The target is the cell shape determination protein CcmA from Sporomusaceae.

Target sequence: MFGSKKIRASAIGEIETIIGKDTQLKGSVKAQGTIRIDGEFEGDIDSEQDIIIGESGHVTAKINARNVLISGVLQGNVNATGRLELMSSGKLYGDIKANALIIGEGAVFKGVSDMIDTSGNKTTDKYQDGAASA

Starting minibinder sequence: SSEQAEIKAAQARIVGSFAKTMQHLVDGAIKKKAKQGGKLTDHEKEKYIENVELNRDAYMERLEELFSEEDRADAAASLKEEAKKIIKFIKAQ

The predicted pose of the binder on its target:
């Protein structure tokens, strides 16, 4: 029997905004603090700190944050100035820019990752020739 | 018997997942640079090496969470060896 919880919240500070499990939202969320999403969200999410998508979270969004932790489903692109962690239960469909990338056993990642050019500067990606990986 | 076999299979899946995932990320970076007519620079290699080490430590924590020290000794050694192989691969690019 394993006695410890499998929660990776220790690197994430105090959560200031929670979108609850039974909530459906569309729009833009902009916060200076950490955002946790356990419900359905569509739109844009910007935080100066971290974003946590819980196991019950279903998010279709462009995400900008420091660190991003994904246990649920994310469709969209992530721009993390720090680390992106895709947990074993997590599913990400979209492209990642992050300074470091942890991908748990069994996670699903479908998109292109870039750990080198994470400054957010506009490199001219060719519109018609975007890369994808399986 | 069957409990030991299940433990070994689970550990093999964890180590295998690490190796496949790390190789996939590195191959993607190499392919992207090749499309641009280049190779990974020394700085870029260092970034990918650091990321392999970060993931090695995360997977080690997973083994520690799931298995006793006695049960996981071979898997922990295999995980470290897979990380070394991938790091050598990156350096050779």
């Amino acid at each position: 029997m394993f006695g410890s919880k499998k929660i990776r919240a220790s690197a994430i500070g105090e959560i200031e905004t929670i979108i609850g499990k039974d909530t459906q939202l569309k729009g833009s969320v902009k916060a200076q603090g950490t955002i946790r999403i356990d419900g359905e969200f569509e739109g844009d999410i910007d935080s100066e700190q971290d974003i946590i998508i819980g196991e019950s979270g279903h998010v279709t969004a462009k995400i900008n944050a420091r660190n991003v932790l994904i246990s649920g489903v994310l469709q969209g692109n992530v721009n993390a100035t720090g680390r992106l962690e895709l947990m074993s239960s997590g599913k990400l469909y979209g492209d990642i820019k992050a300074n470091a990338l942890i991908i748990g056993e069994g996670a699903v990642f479908k998109g292109v990752s870039d750990m080198i050019d994470t400054s957010g500067n506009k490199t001219t990606d060719k519109y018609q020739d975007g890369a994808a990986s399986a | 018997s069957s409990e030991q076999a299940e433990i070994k299979a689970a550990q093999a899946r964890i180590v295998g997942s690490f190796a496949k995932t790390m190789q996939h990320l590195v191959d993607g970076a190499i392919k992207k640079k090749a499309k641009q007519g280049g190779k990974l620079t020394d700085h870029e290699k260092e970034k990918y090496i650091e990321n392999v080490e970060l993931n090695r430590d995360a997977y080690m924590e997973r083994l520690e969470e799931l298995f006793s020290e006695e049960d996981r000794a071979d898997a922990a050694a295999s995980l470290k060896e897979e990380a070394k192989k991938i790091i050598k691969f990156i350096k050779a690019q």

However plausible they look, all structures and binding effects here are computed, not measured.

## Trial 1: L54V and R62K

Does the L54V/R62K variant bind more tightly than its parent, the starting design? No, predicted binding is weaker. In binder helix 2, V54 keeps leucine's contact with target I102. R62 grazes target S88 and E105, K62 only E105, and the binder shifts. Neither substitution can be blamed alone. The parent stays until a variant improves on it.

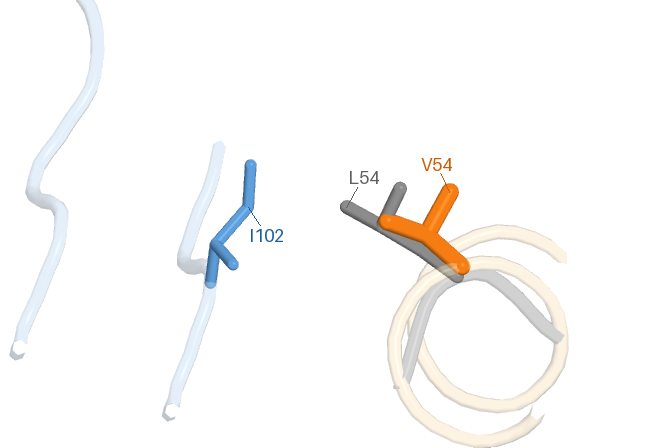
L54V beside target I102, with the old binder overlaid on the new pose (old side chain gray, new orange, target blue). Only one of the repeated predictions is pictured each time, with dashes for its possible hydrogen bonds; the description keeps to bonds found in a majority of the models.

## Trial 2: N51F and Y59H

What do N51F and Y59H do to affinity? They lower predicted affinity sharply. From binder helix 2, N51 and Y59 hydrogen-bond to the target backbone at L101 and I103 respectively, and N51 rests against target M115. The variant cannot be placed reliably. Phenylalanine's inability to make asparagine's hydrogen bond may contribute.

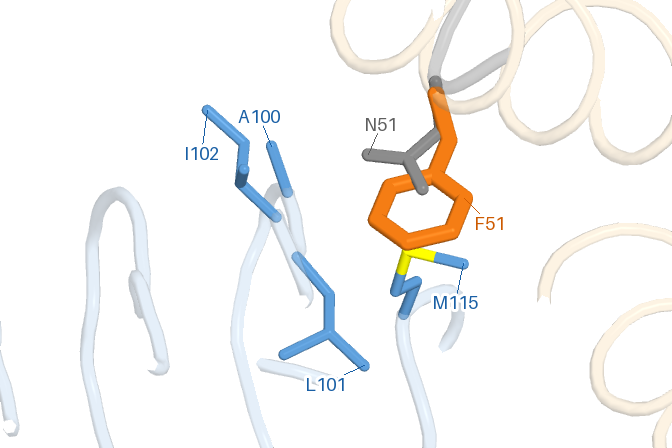
N51F overlaid on the parent's pose, near target L101 and M115.

## Trial 3: L66F

Does L66F improve binding? No, it makes predicted binding much worse. L66, in binder helix 2, only brushes target F2, and the variant's placement is uncertain. So faint a contact does not explain the loss.

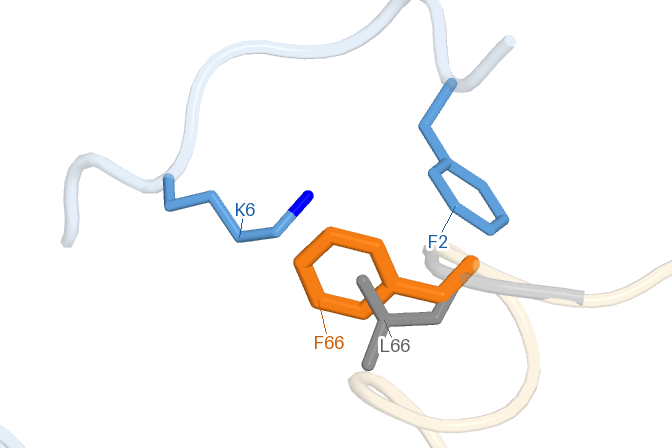
L66F overlaid on the parent's pose, near target F2 and K6.

## Trial 4: Y59L

Does the Y59L variant retain less affinity than the parent? No, it is predicted to retain about the same. Binder position 59 loses its hydrogen bond to the backbone of target I103. The binder shifts and its H43 gains a hydrogen bond to target D117, perhaps compensating. Y59 stays.

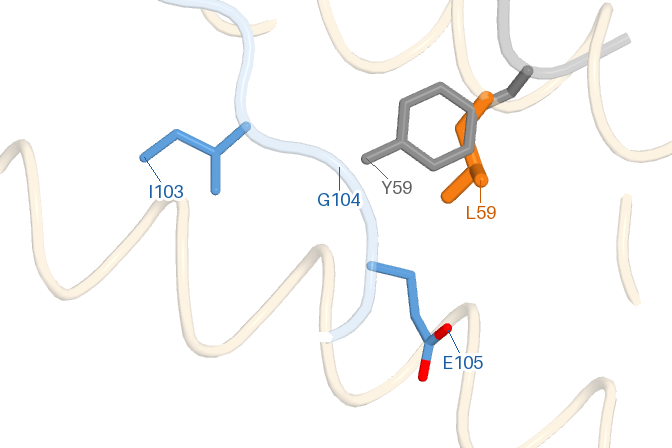
Y59L with target I103, G104 and E105.

## Trial 5: L54V and R62M

Do L54V and R62M reduce the binder's hold? Yes, the modelled hold is greatly reduced. No dependable pose shows whether the binder's packing against target I102 survives. This variant differs from trial 1 only at position 62, suggesting that lysine replaces the positively charged arginine better than methionine does.

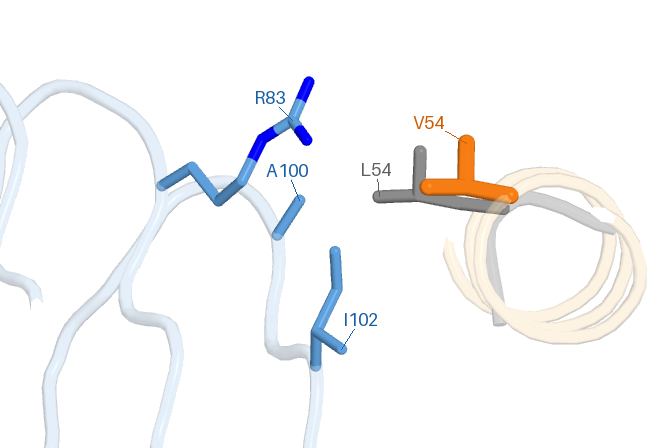
L54V overlaid on the parent's pose, near target R83, A100 and I102.

## Trial 6: N51F and A58N

Does the N51F/A58N variant bind more tightly? No, computed binding is weaker. The binder again gives up N51, its hydrogen-bonding partner for target L101, while a polar group replaces helix 2's A58 at the fringe of hydrophobic target I102. Either could hurt, and the new contacts are uncertain.

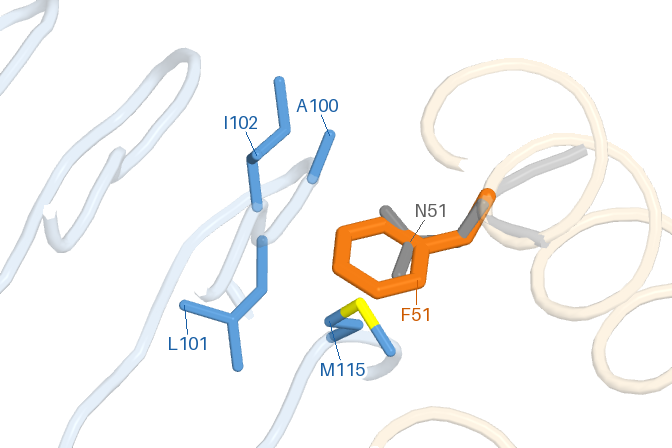
N51F overlaid on the parent's pose, beside target L101, I102 and M115.

## Trial 7: L54Y and F67W

What do L54Y and F67W do to affinity? They lower it steeply in the prediction. Binder L54 lies against target I102, while F67, in a binder loop, skims target F2. Both side chains grow, so crowding is possible, but there is no trustworthy pose to confirm it.

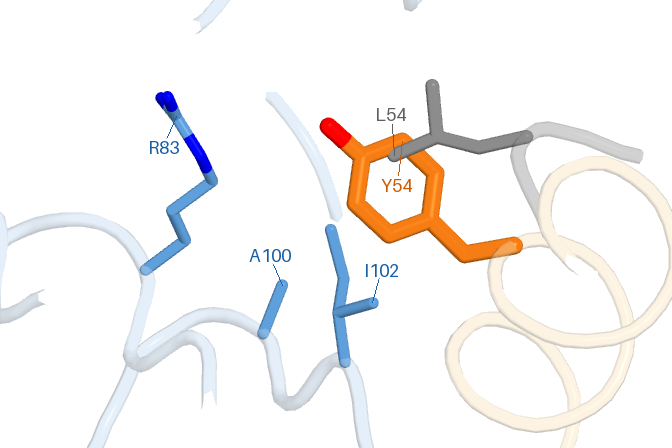
L54Y with target R83, A100 and I102.

## Trial 8: L66R

Does L66R improve binding? Yes, predicted binding improves, and this variant becomes the parent. Position 66 trades a faint contact with target F2 for one with target E105. The binder shifts, its L25 gaining packing against target F109 and its H43 both touching and hydrogen-bonding to target D117. The benefit may come from these contacts, or from arginine's attraction to the acidic E105.

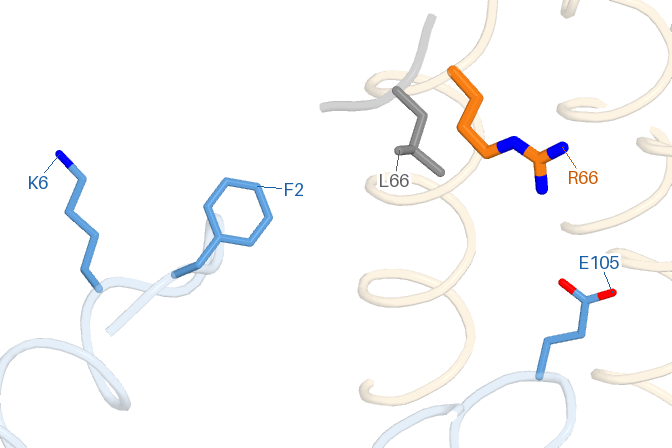
L66R with target F2, K6 and E105.

## Trial 9: K47Q

Does the K47Q variant retain less affinity than the new parent? Yes, it is predicted to retain far less. K47, in binder helix 2, hydrogen-bonds to both backbone and side chain of target N99. The variant has no clear placement; glutamine, shorter and uncharged, probably cannot reproduce those bonds.

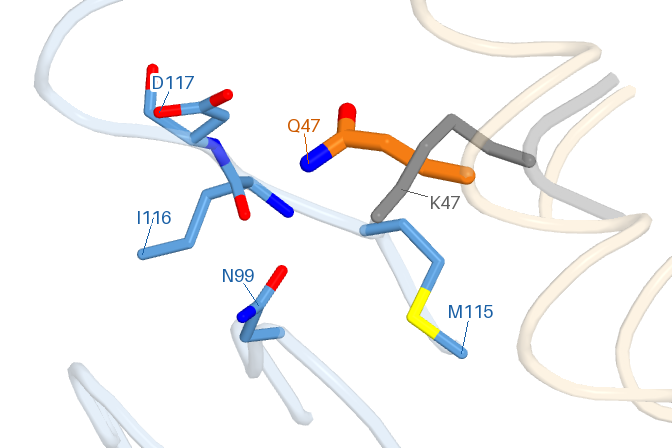
K47Q with target N99, M115, I116 and D117.

## Trial 10: R66Y

Does R66Y loosen the binder's hold? Yes, the expected hold is much weaker. Tyrosine removes the positive charge near target E105, and the complex becomes uncertain. As with L66F, an aromatic ring seems ill suited here.

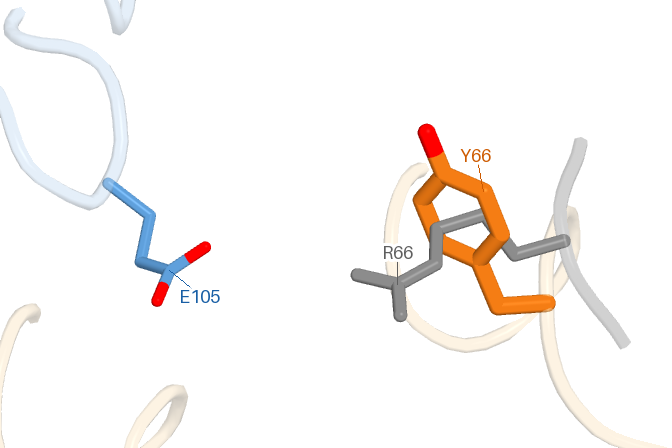
R66Y with target E105.

## Trial 11: K47E and L54Q

Does the K47E/L54Q variant bind more tightly? No, predicted binding is far weaker. K47E reverses the charge that meets target N99, and L54Q makes polar a side chain that now lies against target R83 and I102. The new contacts cannot be assigned, though trial 9 suggests that losing binder K47 could be enough.

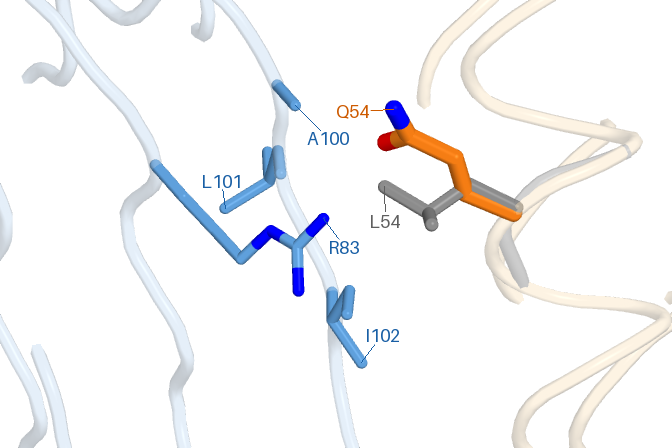
L54Q overlaid on the parent's pose, near target R83 and I102.

## Trial 12: S17Q

What does S17Q do to affinity? It lowers computed affinity. In binder helix 1, glutamine keeps serine's contact with target E105 and adds a hydrogen bond to the backbone of target G106. The binder also moves, so accommodating the longer side chain may cost more than the bond returns.

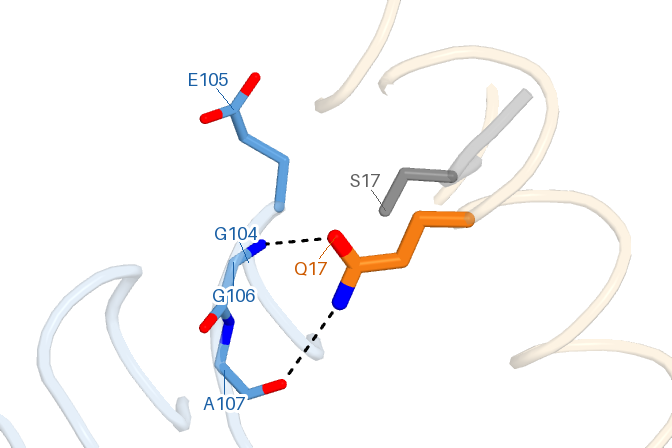
S17Q with target E105 and G106.

## Trial 13: K32Y

Does K32Y improve binding? No, modelled binding is much worse. K32, in binder helix 1, forms a salt bridge with target D114. Neutral tyrosine cannot supply that charge pairing, which may be why the variant finds no convincing position.

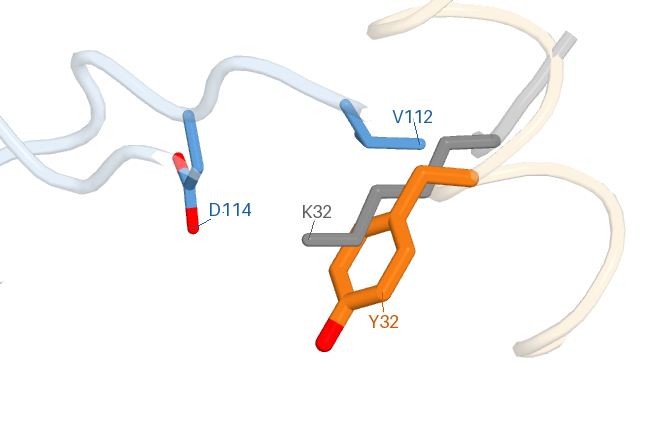
K32Y with target V112 and D114.

## Trial 14: R62M

Does the R62M variant retain less affinity? Yes, far less is predicted. Binder R62 has no lasting target contact in this parent, whereas methionine meets target E105. The binder shifts, bringing its I14 against target E105 and its L54 against target K5. These added contacts do not explain the loss; removing positive charge near E105 might.

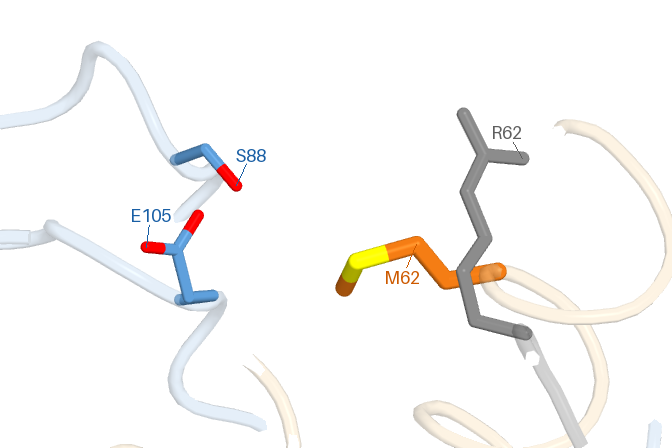
R62M with target S88 and E105.

## Trial 15: R66H

Does R66H reduce the binder's hold? Yes, the predicted hold falls sharply. Histidine is shorter than arginine and mostly neutral, so it probably offers target E105 little attraction. The pose is unreliable, as with the other rings tried here.

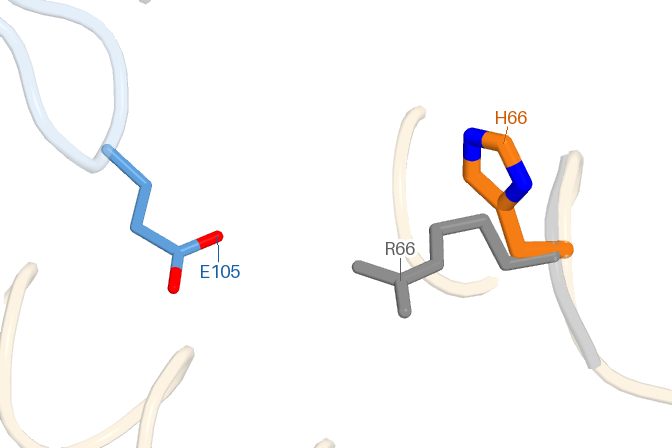
R66H overlaid on the parent's pose, near target E105.

## Trial 16: E44Q and A58Y

Does the E44Q/A58Y variant bind more tightly? Yes, it is predicted to, and both substitutions join L66R in the parent. Binder Y58 packs against target I102, which alanine hardly reached. In helix 2, neither E44 nor Q44 keeps a target contact, and binder H43 stops packing against target D117. Covering the hydrophobic I102 is a plausible benefit, but neither substitution is tested alone.

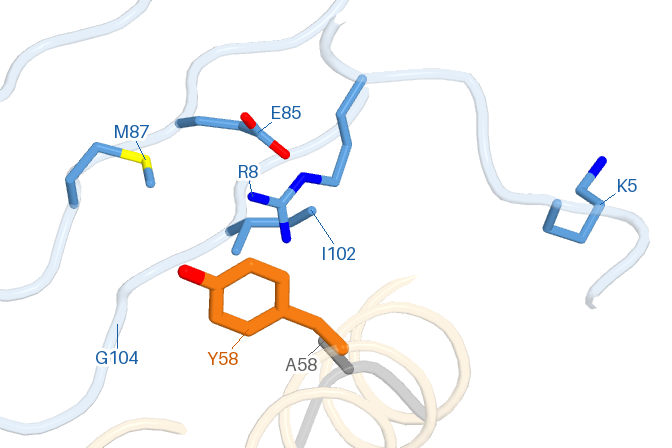
A58Y with target E85, M87 and I102.

## Trial 17: S17R

What does S17R do to affinity? It lowers predicted affinity greatly. Arginine keeps the contact with target E105 and adds a hydrogen bond to its backbone, but the binder shifts and its L25 loses target F109. As with S17Q, a longer side chain seems to disturb the wider fit.

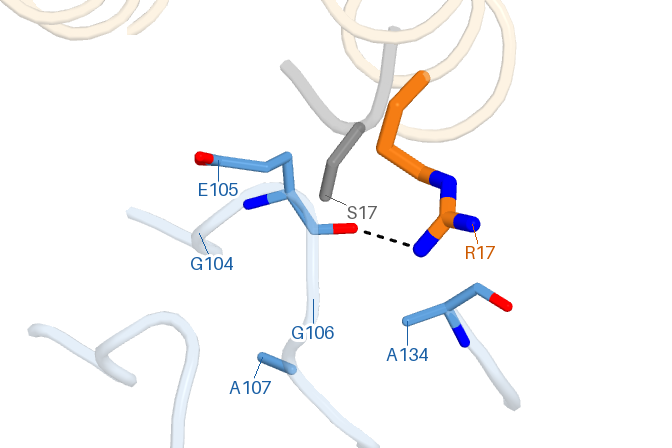
S17R with target G104, E105 and G106.

## Trial 18: S17L and Y58R

Do S17L and Y58R improve binding? No, computed binding is far worse. Binder L17 still touches target E105. R58 exchanges packing against target I102 for a salt bridge with target E85, but sits close to the positive target R83. Repulsion, lost packing and bulk at position 17 could all contribute.

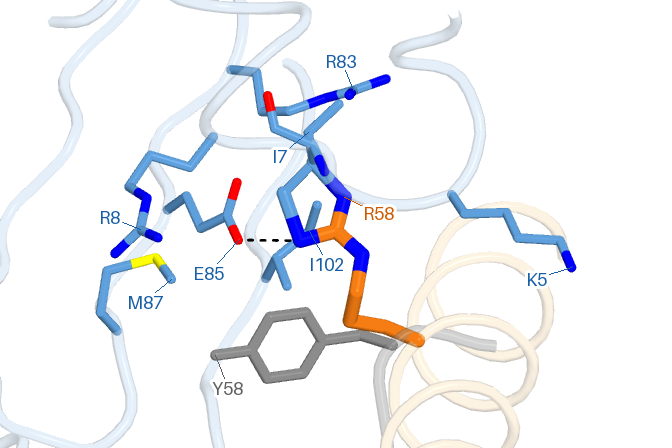
Y58R with target R83, E85 and I102.

## Trial 19: N55L

Does the N55L variant retain less affinity? No, predicted affinity is about the same. N55, in binder helix 2, hydrogen-bonds to the backbone of target L101 and I103, whereas leucine lies against target I102. Hydrophobic contact apparently offsets the lost bonds. The parent keeps N55.

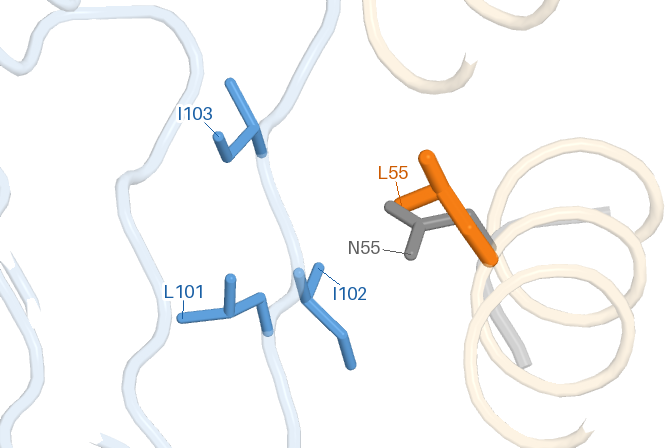
N55L with target L101, I102 and I103.

## What the predictions favor

The best design carries E44Q, A58Y and L66R. It is predicted to bind far better than the start, with a confidently modelled interface.

Final sequence: SSEQAEIKAAQARIVGSFAKTMQHLVDGAIKKKAKQGGKLTDHQKEKYIENVELNRDYYMERLEERFSEEDRADAAASLKEEAKKIIKFIKAQ

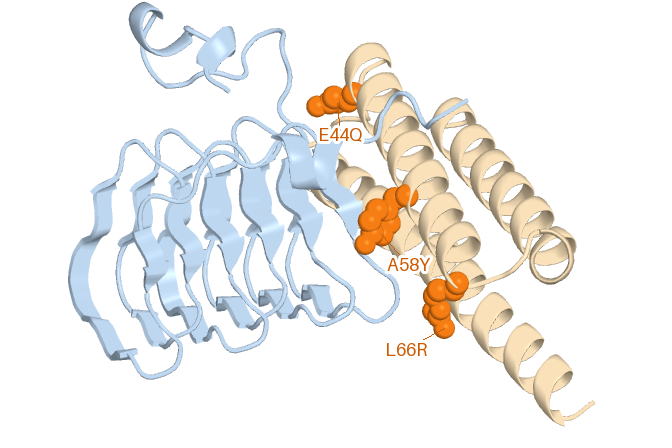
The final complex, with the target pale blue, the binder pale orange and the side chains changed by E44Q, A58Y and L66R as orange spheres.

The predictions favor a binder that covers the target's L101–I103 strand with hydrophobic side chains and hydrogen-bonds to its backbone. Binder T21 and L25 meet target I103, with L25 also reaching L101 and F109, while binder L54 and Y58 cover target I102. Binder N51, N55 and Y59 supply the backbone bonds. Leucine is tolerated at either 55 or 59, whereas both variants containing N51F fare worse.

Around this core, the predictions favor lysine at binder position 32 for target D114, lysine at 47 for target N99, a small serine at 17, and arginine at 62 and 66 despite little direct contact. They disfavor removing those positive charges, enlarging position 17, placing a ring at 66 and, less certainly, putting a positive charge at 58 beside target R83.